Side-chain changes in a minibinder against a putative intracellular protease/amidase

The binder covered a patch of helices and loops on its target, a putative intracellular protease/amidase, where aromatic and aliphatic side chains lay among polar and charged ones. All structures and binding effects described here were model predictions, and experiments might show something different.

Target sequence: MVLTSHSDLVNTDSKTGVWLGEFTDPYYEFIDKGYEVTLASPKGGKPPVDPRSQLTENITSSNRRFQKDEKAQKDFEFTNKLEDLHAEDFDAVFFPGGHGPMGDLATDEITAHLVVDFYRQQKPIGAICHGPAALLTAAIEEPELLIDKEVTAFSNAEEKMVGLRDNIPFSLEDRLKTLGAKYTSATIPFTSKVKVSGRLVTGQNPASAEKAAKEVIKLLG

Starting binder, 67 residues: MTLEELYEKMMELIEQGREEEALRLVTEFARENKDDSEKKQAGIFFRYPAEYLIRERRERKRREREQ

Folding the sequences together gives this model.
Amino acid sequence: MVLTSHSDLVNTDSKTGVWLGEFTDPYYEFIDKGYEVTLASPKGGKPPVDPRSQLTENITSSNRRFQKDEKAQKDFEFTNKLEDLHAEDFDAVFFPGGHGPMGDLATDEITAHLVVDFYRQQKPIGAICHGPAALLTAAIEEPELLIDKEVTAFSNAEEKMVGLRDNIPFSLEDRLKTLGAKYTSATIPFTSKVKVSGRLVTGQNPASAEKAAKEVIKLLG
Amino acid sequence: MTLEELYEKMMELIEQGREEEALRLVTEFARENKDDSEKKQAGIFFRYPAEYLIRERRERKRREREQ
Repeated sequence: MVLTSHSDLVNTDSKTGVWLGEFTDPYYEFIDKGYEVTLASPKGGKPPVDPRSQLTENITSSNRRFQKDEKAQKDFEFTNKLEDLHAEDFDAVFFPGGHGPMGDLATDEITAHLVVDFYRQQKPIGAICHGPAALLTAAIEEPELLIDKEVTAFSNAEEKMVGLRDNIPFSLEDRLKTLGAKYTSATIPFTSKVKVSGRLVTGQNPASAEKAAKEVIKLLG
Repeated sequence: MTLEELYEKMMELIEQGREEEALRLVTEFARENKDDSEKKQAGIFFRYPAEYLIRERRERKRREREQ
């Protein structure tokens, strides 16, 4: 799993990072199916966590499991530096969301090369919420990654409703459409939507995290 | 209750001006479904469309009184 190293929002002092439930839900789906999960981030070490995902009212059962999981906590504290990892050593890659990926993964060349390698090796790529931002620079080098692919991601409507539309560097929905993807979103915002297009799995929002991970597992066989 | 049913009830209460009841409904739904990740996560986030629709309705009503 590749996590953001970015904590800042545009035009505000409010912080962002990984949305914790979007990490913990997929993480335990993979662990409980017997997969080995490697955590990485562009800078390595501890990824920033969106403070709103840690509020008591936002804590999920997978968050509580993570809080008591010493191994998972240690792995999260000491994520691998992304440049040290190679696609041939893994069977799939998964990108959780939160607004952080918009600030680093979207333009990161190391992320782009890793995604292209997973794509060319025909390995599953999963991304949820703002995690699809990790595909954008890769799609410049490898347009077939997104052209005519059915995808979803955190929608313009959802951005407007959370009040962060002016605090992100660009519209993820619009950028995916501009790169040739067939973007759709759930009629009801914040409800689960997952799209599978070949070996690319995308989930719209935090409610999609568990289902998106299950679709990646299904592709792994 | 499905998420679609929850959202529809929330919108009905908001359109009737029953704003506190709408917010309570989505908060209680998330609490009652803490072991269903999809329902818990969606219920947590439904506060955002609820608050957005409340503000939008209030603004619409204000403009109607000023015309």

The binder's third helix supplied most of the starting interface, with F45, F46, Y48 and P49 gathered around target F190. From its first helix, L3, E4 and Y7 reached the target loop running from I188 to T191. Each variant was made from the best design so far, called the parent, and compared with it.

With Y48R, predicted binding went down sharply. Binder Y48 had rested against target M161, V162 and F190, whereas the arginine variant could not be placed reliably on the target. A charged group was probably a poor substitute for an aromatic ring among these nonpolar neighbours.

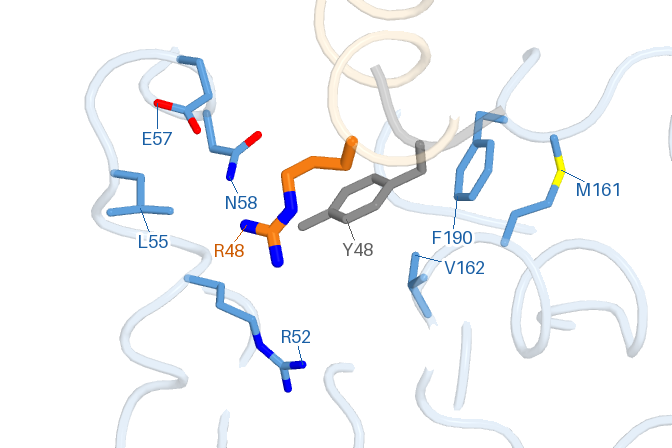
Binder Y48R, with the old side chain in gray, the new one in orange and target residues, including M161, V162 and F190, in blue. Only one of the repeated predictions is pictured each time, with dashes for its possible hydrogen bonds; the description keeps to bonds found in a majority of the models.

Benchmarked against the parent, F45L ranked about equally for predicted binding and was not kept. Binder F45 had touched target W19, F190 and P206; leucine gave up W19 and reached A207. Elsewhere, binder S37 lost its hydrogen bond to target D25, and binder K40 approached the like-charged target R64. A smaller hydrophobic side chain appeared adequate here.

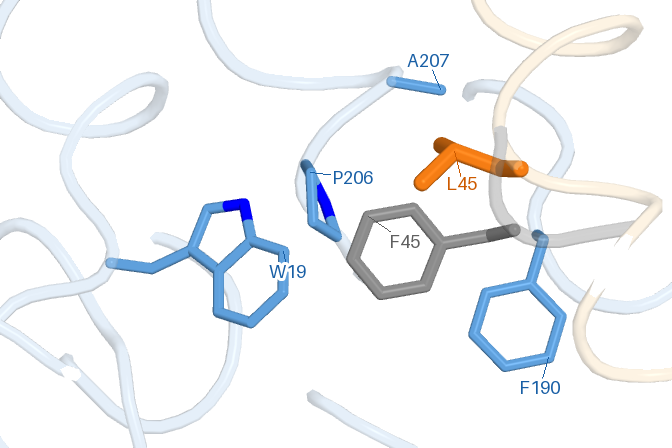
Binder F45L beside target W19, F190, P206 and A207.

The predicted effect of E38R+Y52F on binding was strongly negative. In the third helix, binder E38 had lain against target S192, while Y52 had touched target K160 and M161 and hydrogen-bonded to K160. No dependable complex emerged for the variant, so the charge reversal, the missing hydroxyl or both could have been responsible.

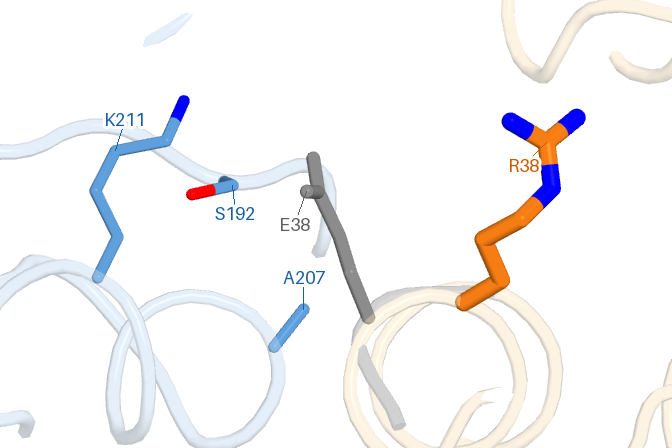
Binder E38R, overlaid on the parent's pose, near target S192, A207 and K211.

When F45R+Y52F was introduced, modelled binding fell steeply, and the binder's placement became uncertain. Arginine put a charge where binder F45 had met target W19, F190 and P206. Burying a charge is costly, although that cost could not be separated from the effect of Y52F.

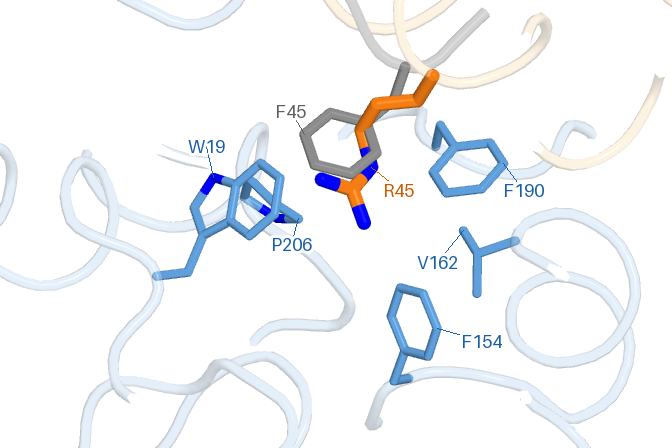
Binder F45R among target W19, F154, V162, F190 and P206.

Compared with the parent, K34E+Q41H ranked higher for predicted binding and became the new parent. In a binder loop, K34 had only grazed target S61, whereas glutamate formed a salt bridge with target R64. In the third helix, histidine retained the contacts of Q41 with target P206 and A207 and its hydrogen bond to D25, but traded T60 for G21 and lost a hydrogen bond to the P206 backbone. Binder S37 and K40 also gained contacts with target E210 and T60, respectively. The new charge pair was a plausible benefit, but neither change was tested alone.

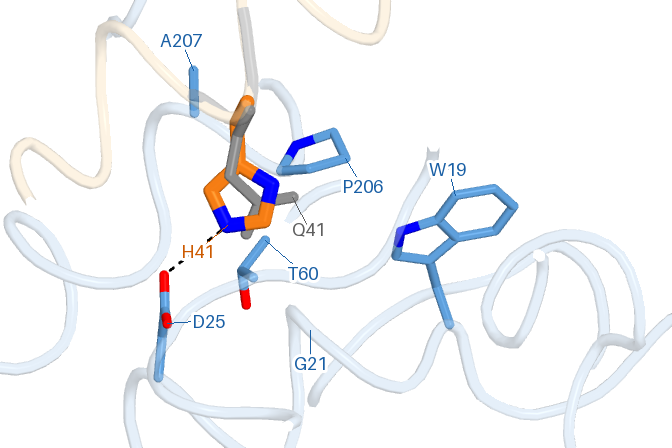
Binder Q41H with target G21, D25, T60, P206 and A207.

The computed effect of Y7W+S37A on binding was negative. Tryptophan met target I188 and P189, just as binder Y7 had. Alanine, lacking the hydroxyl of binder S37, lost the hydrogen bond to target D25 and hardly reached E210. Contacts of binder L3 with target T191 and binder H41 with target G21 also disappeared. The contacts cast more suspicion on S37A, though the pair left the cause open.

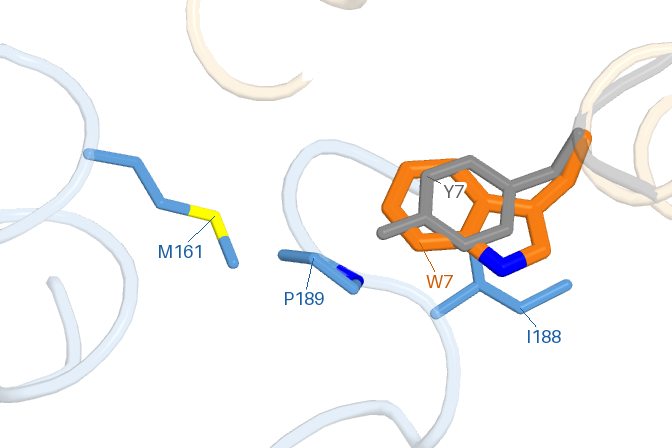
Binder Y7W near target M161, I188 and P189.

With F45K, predicted binding dropped sharply, and no credible bound arrangement was found. This time the charge was introduced alone, suggesting that the surface formed by target W19, F190 and P206 needed a nonpolar partner. That reading also fitted the tolerated leucine and the poor showing of the variant containing F45R.

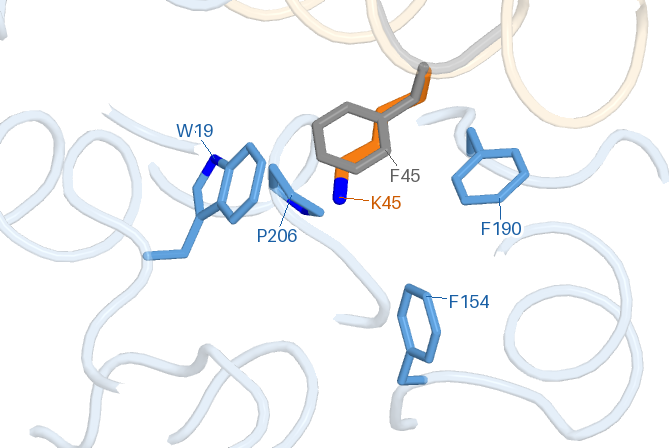
Binder F45K, overlaid on the parent's pose, among target W19, F154, F190 and P206.

Set against the parent, S37D ranked far lower for modelled binding. Serine had hydrogen-bonded to target D25 and touched E210; aspartate lost that bond and brought its negative charge close to E210. Binder L3, E38 and K40 also lost their target contacts. Repulsion at this acidic site probably disturbed the wider interface.

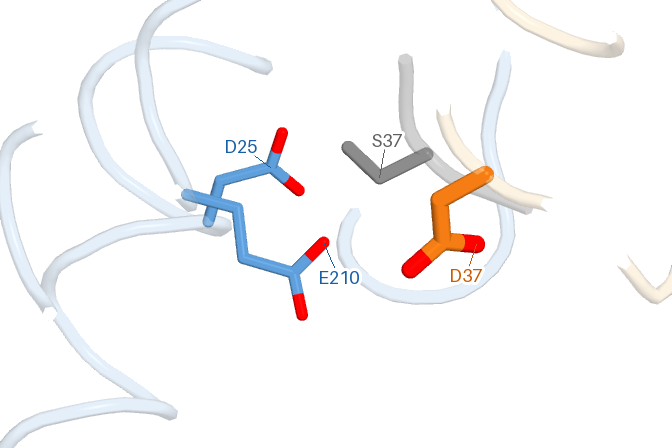
Binder S37D beside target D25 and E210.

The effect of E38L on predicted binding was strongly negative. Glutamate had sat against target S192, while leucine only brushed S192 and A207. Binder S37 lost its hold on target D25 and E210, and binder L3 parted from target T191. A branched, nonpolar side chain seemed ill suited to this polar spot.

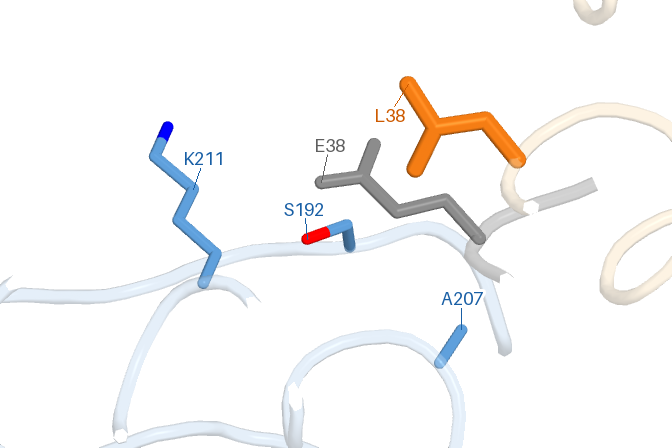
Binder E38L near target S192, A207 and K211.

When E4R was made, predicted binding stayed about level, and the parent was retained. Both side chains lay against target I188. Their methylene groups could presumably make this contact regardless of the charge at the tip.

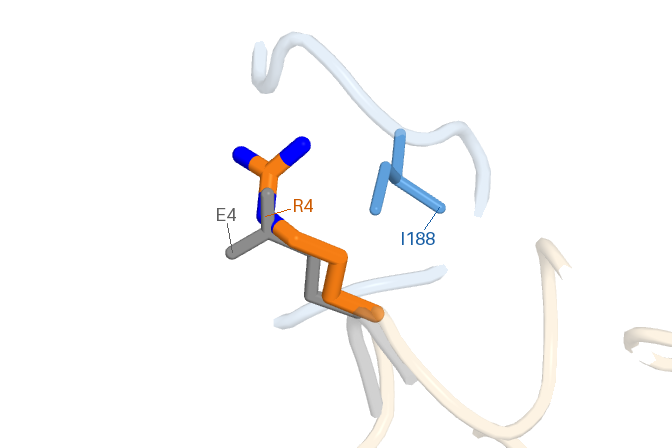
Binder E4R beside target I188.

Benchmarked against the parent, E34N+F45L ranked lower for computed binding. Neutral asparagine reduced the salt bridge with target R64 to a glancing contact, and leucine again lost target W19. Binder S37 and K40 lost their contacts too. Since F45L alone had been neutral, the missing salt bridge was the likelier cause, although that earlier comparison involved a different parent.

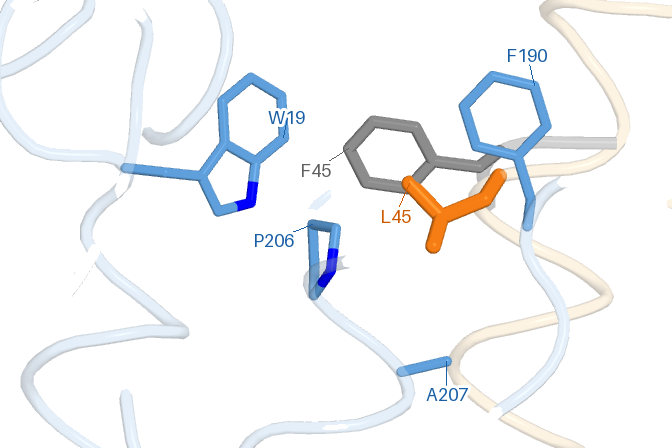
Binder F45L with target W19, F190, P206 and A207.

The predicted effect of H41V on binding was positive, and the change was carried forward. Valine stayed against target P206 and A207 but gave up the histidine's contact with G21 and hydrogen bond to D25, while binder K40 left target T60. These losses did not explain the gain. Possibly a compact nonpolar group suited the proline and alanine without the cost of stripping water from a polar ring.

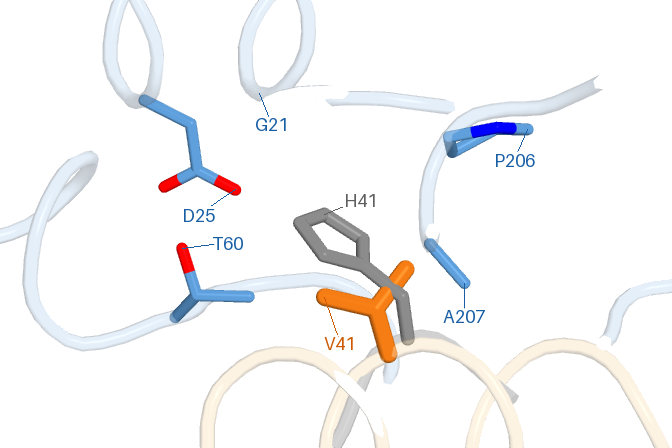
Binder H41V with target G21, D25, T60, P206 and A207.

With P49M, modelled binding went up, and this variant became the parent. Methionine kept the proline's contacts with target M161 and F190 and extended to P189, which binder Y7 no longer touched. Binder Y48 left target V162 and F190 and formed a hydrogen bond to target N58. The longer, flexible side chain may have covered the hydrophobic surface more fully. Removing proline, which cannot donate a backbone hydrogen bond, may also have eased strain in the third helix.

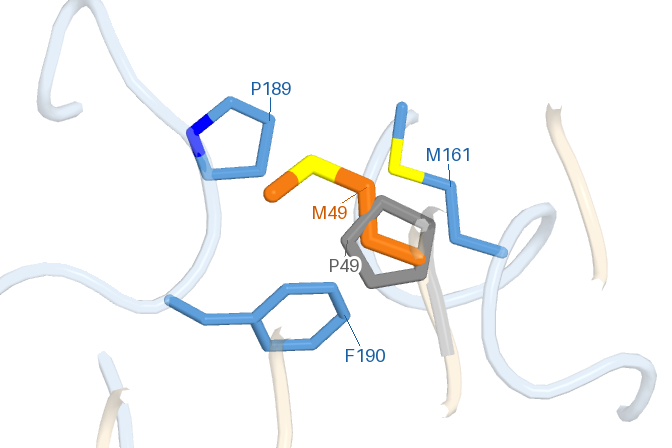
Binder P49M beside target M161, P189 and F190.

Compared with this parent, Y7H ranked about equally for predicted binding and was not adopted. Histidine leaned on target I188 as tyrosine had, suggesting that a smaller ring could supply the same contact.

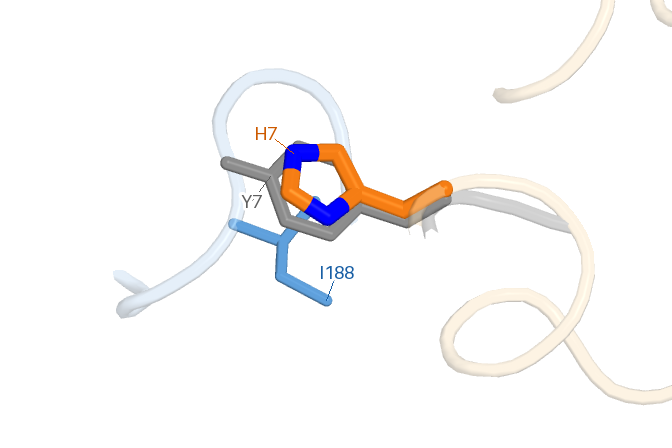
Binder Y7H beside target I188.

The computed effect of R55K on binding was essentially neutral, so the parent stood. Binder R55, farther along the third helix, had only skimmed target M161, and lysine made no persistent contact. The exchange preserved the charge at a position that apparently contributed little.

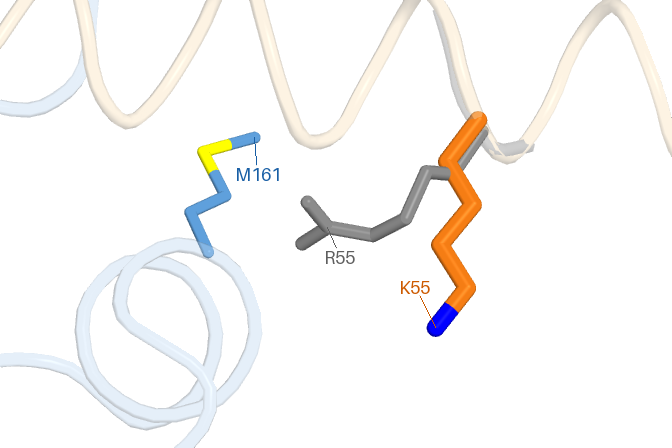
Binder R55K near target M161.

When E34R+E38D was introduced, predicted binding went down steeply. Arginine lost the salt bridge to target R64 and scarcely touched S61. Binder E38, which in this parent both touched and hydrogen-bonded to target S192, gave way to a shorter aspartate that lost those contacts and sat near the negative target E210. Either change could have hurt, but the second showed that conserving a charge need not conserve its contacts.

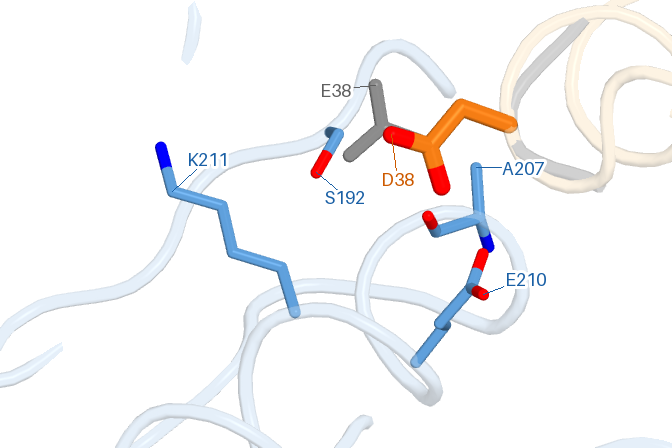
Binder E38D with target S192, A207, E210 and K211.

Set against the parent, Y7W ranked about the same for modelled binding and was not kept. The larger ring touched target I188 and gained nothing further. This supported S37A as the costly half of Y7W+S37A, though the parent had changed in between.

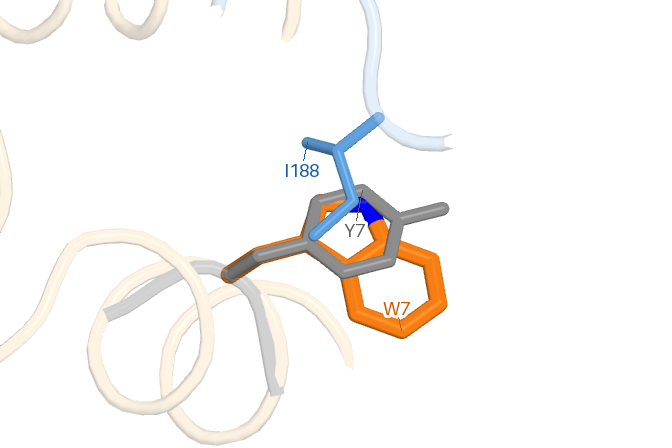
Binder Y7W beside target I188.

The effect of E34S+E38R on predicted binding was negative. Serine forfeited the salt bridge to target R64, leaving a faint contact with S61, while arginine stayed against target S192 without the hydrogen bond. That remaining contact may explain why the decline was milder than with E34R+E38D, although the variants differed at both positions.

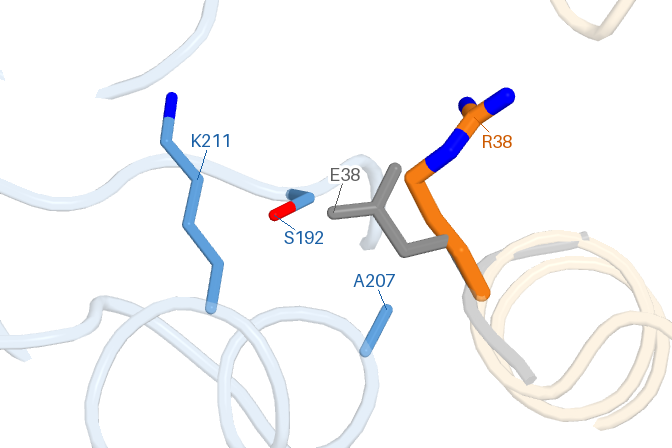
Binder E38R near target S192, A207 and K211.

The best design overall was therefore the one carrying K34E+Q41V+P49M relative to the start. It ranked far above the starting binder for predicted binding, and its interface was modelled with confidence.

Final binder: MTLEELYEKMMELIEQGREEEALRLVTEFARENEDDSEKKVAGIFFRYMAEYLIRERRERKRREREQ

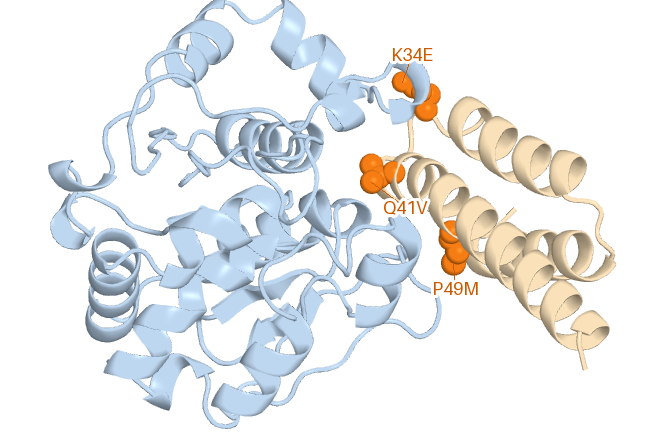
The final complex, with the target in pale blue, the binder in pale orange and the side chains that differ from the start as orange spheres.

Taken together, the predictions favored a hydrophobic face on the binder's third helix: a compact valine at position 41 against target P206 and A207, phenylalanine at 45 against W19, F190 and P206, and methionine at 49 against M161, P189 and F190. Leucine at 45 was tolerated as a single change, and tyrosine was much preferred to arginine at 48. Binder I44, F46 and Y52 completed this face, but their individual contributions were not tested.

Around that face, the predictions favored glutamate at binder position 34 to pair with target R64, serine at 37 to hydrogen-bond with target D25, and glutamate at 38 to reach target S192. Binder positions 4, 7 and 55 accepted the single changes tried without benefit. The choices to avoid, on this computed evidence, were a positive charge at 45 or 48, aspartate at 37 and leucine at 38, and probably also other replacements of the glutamates at 34 and 38.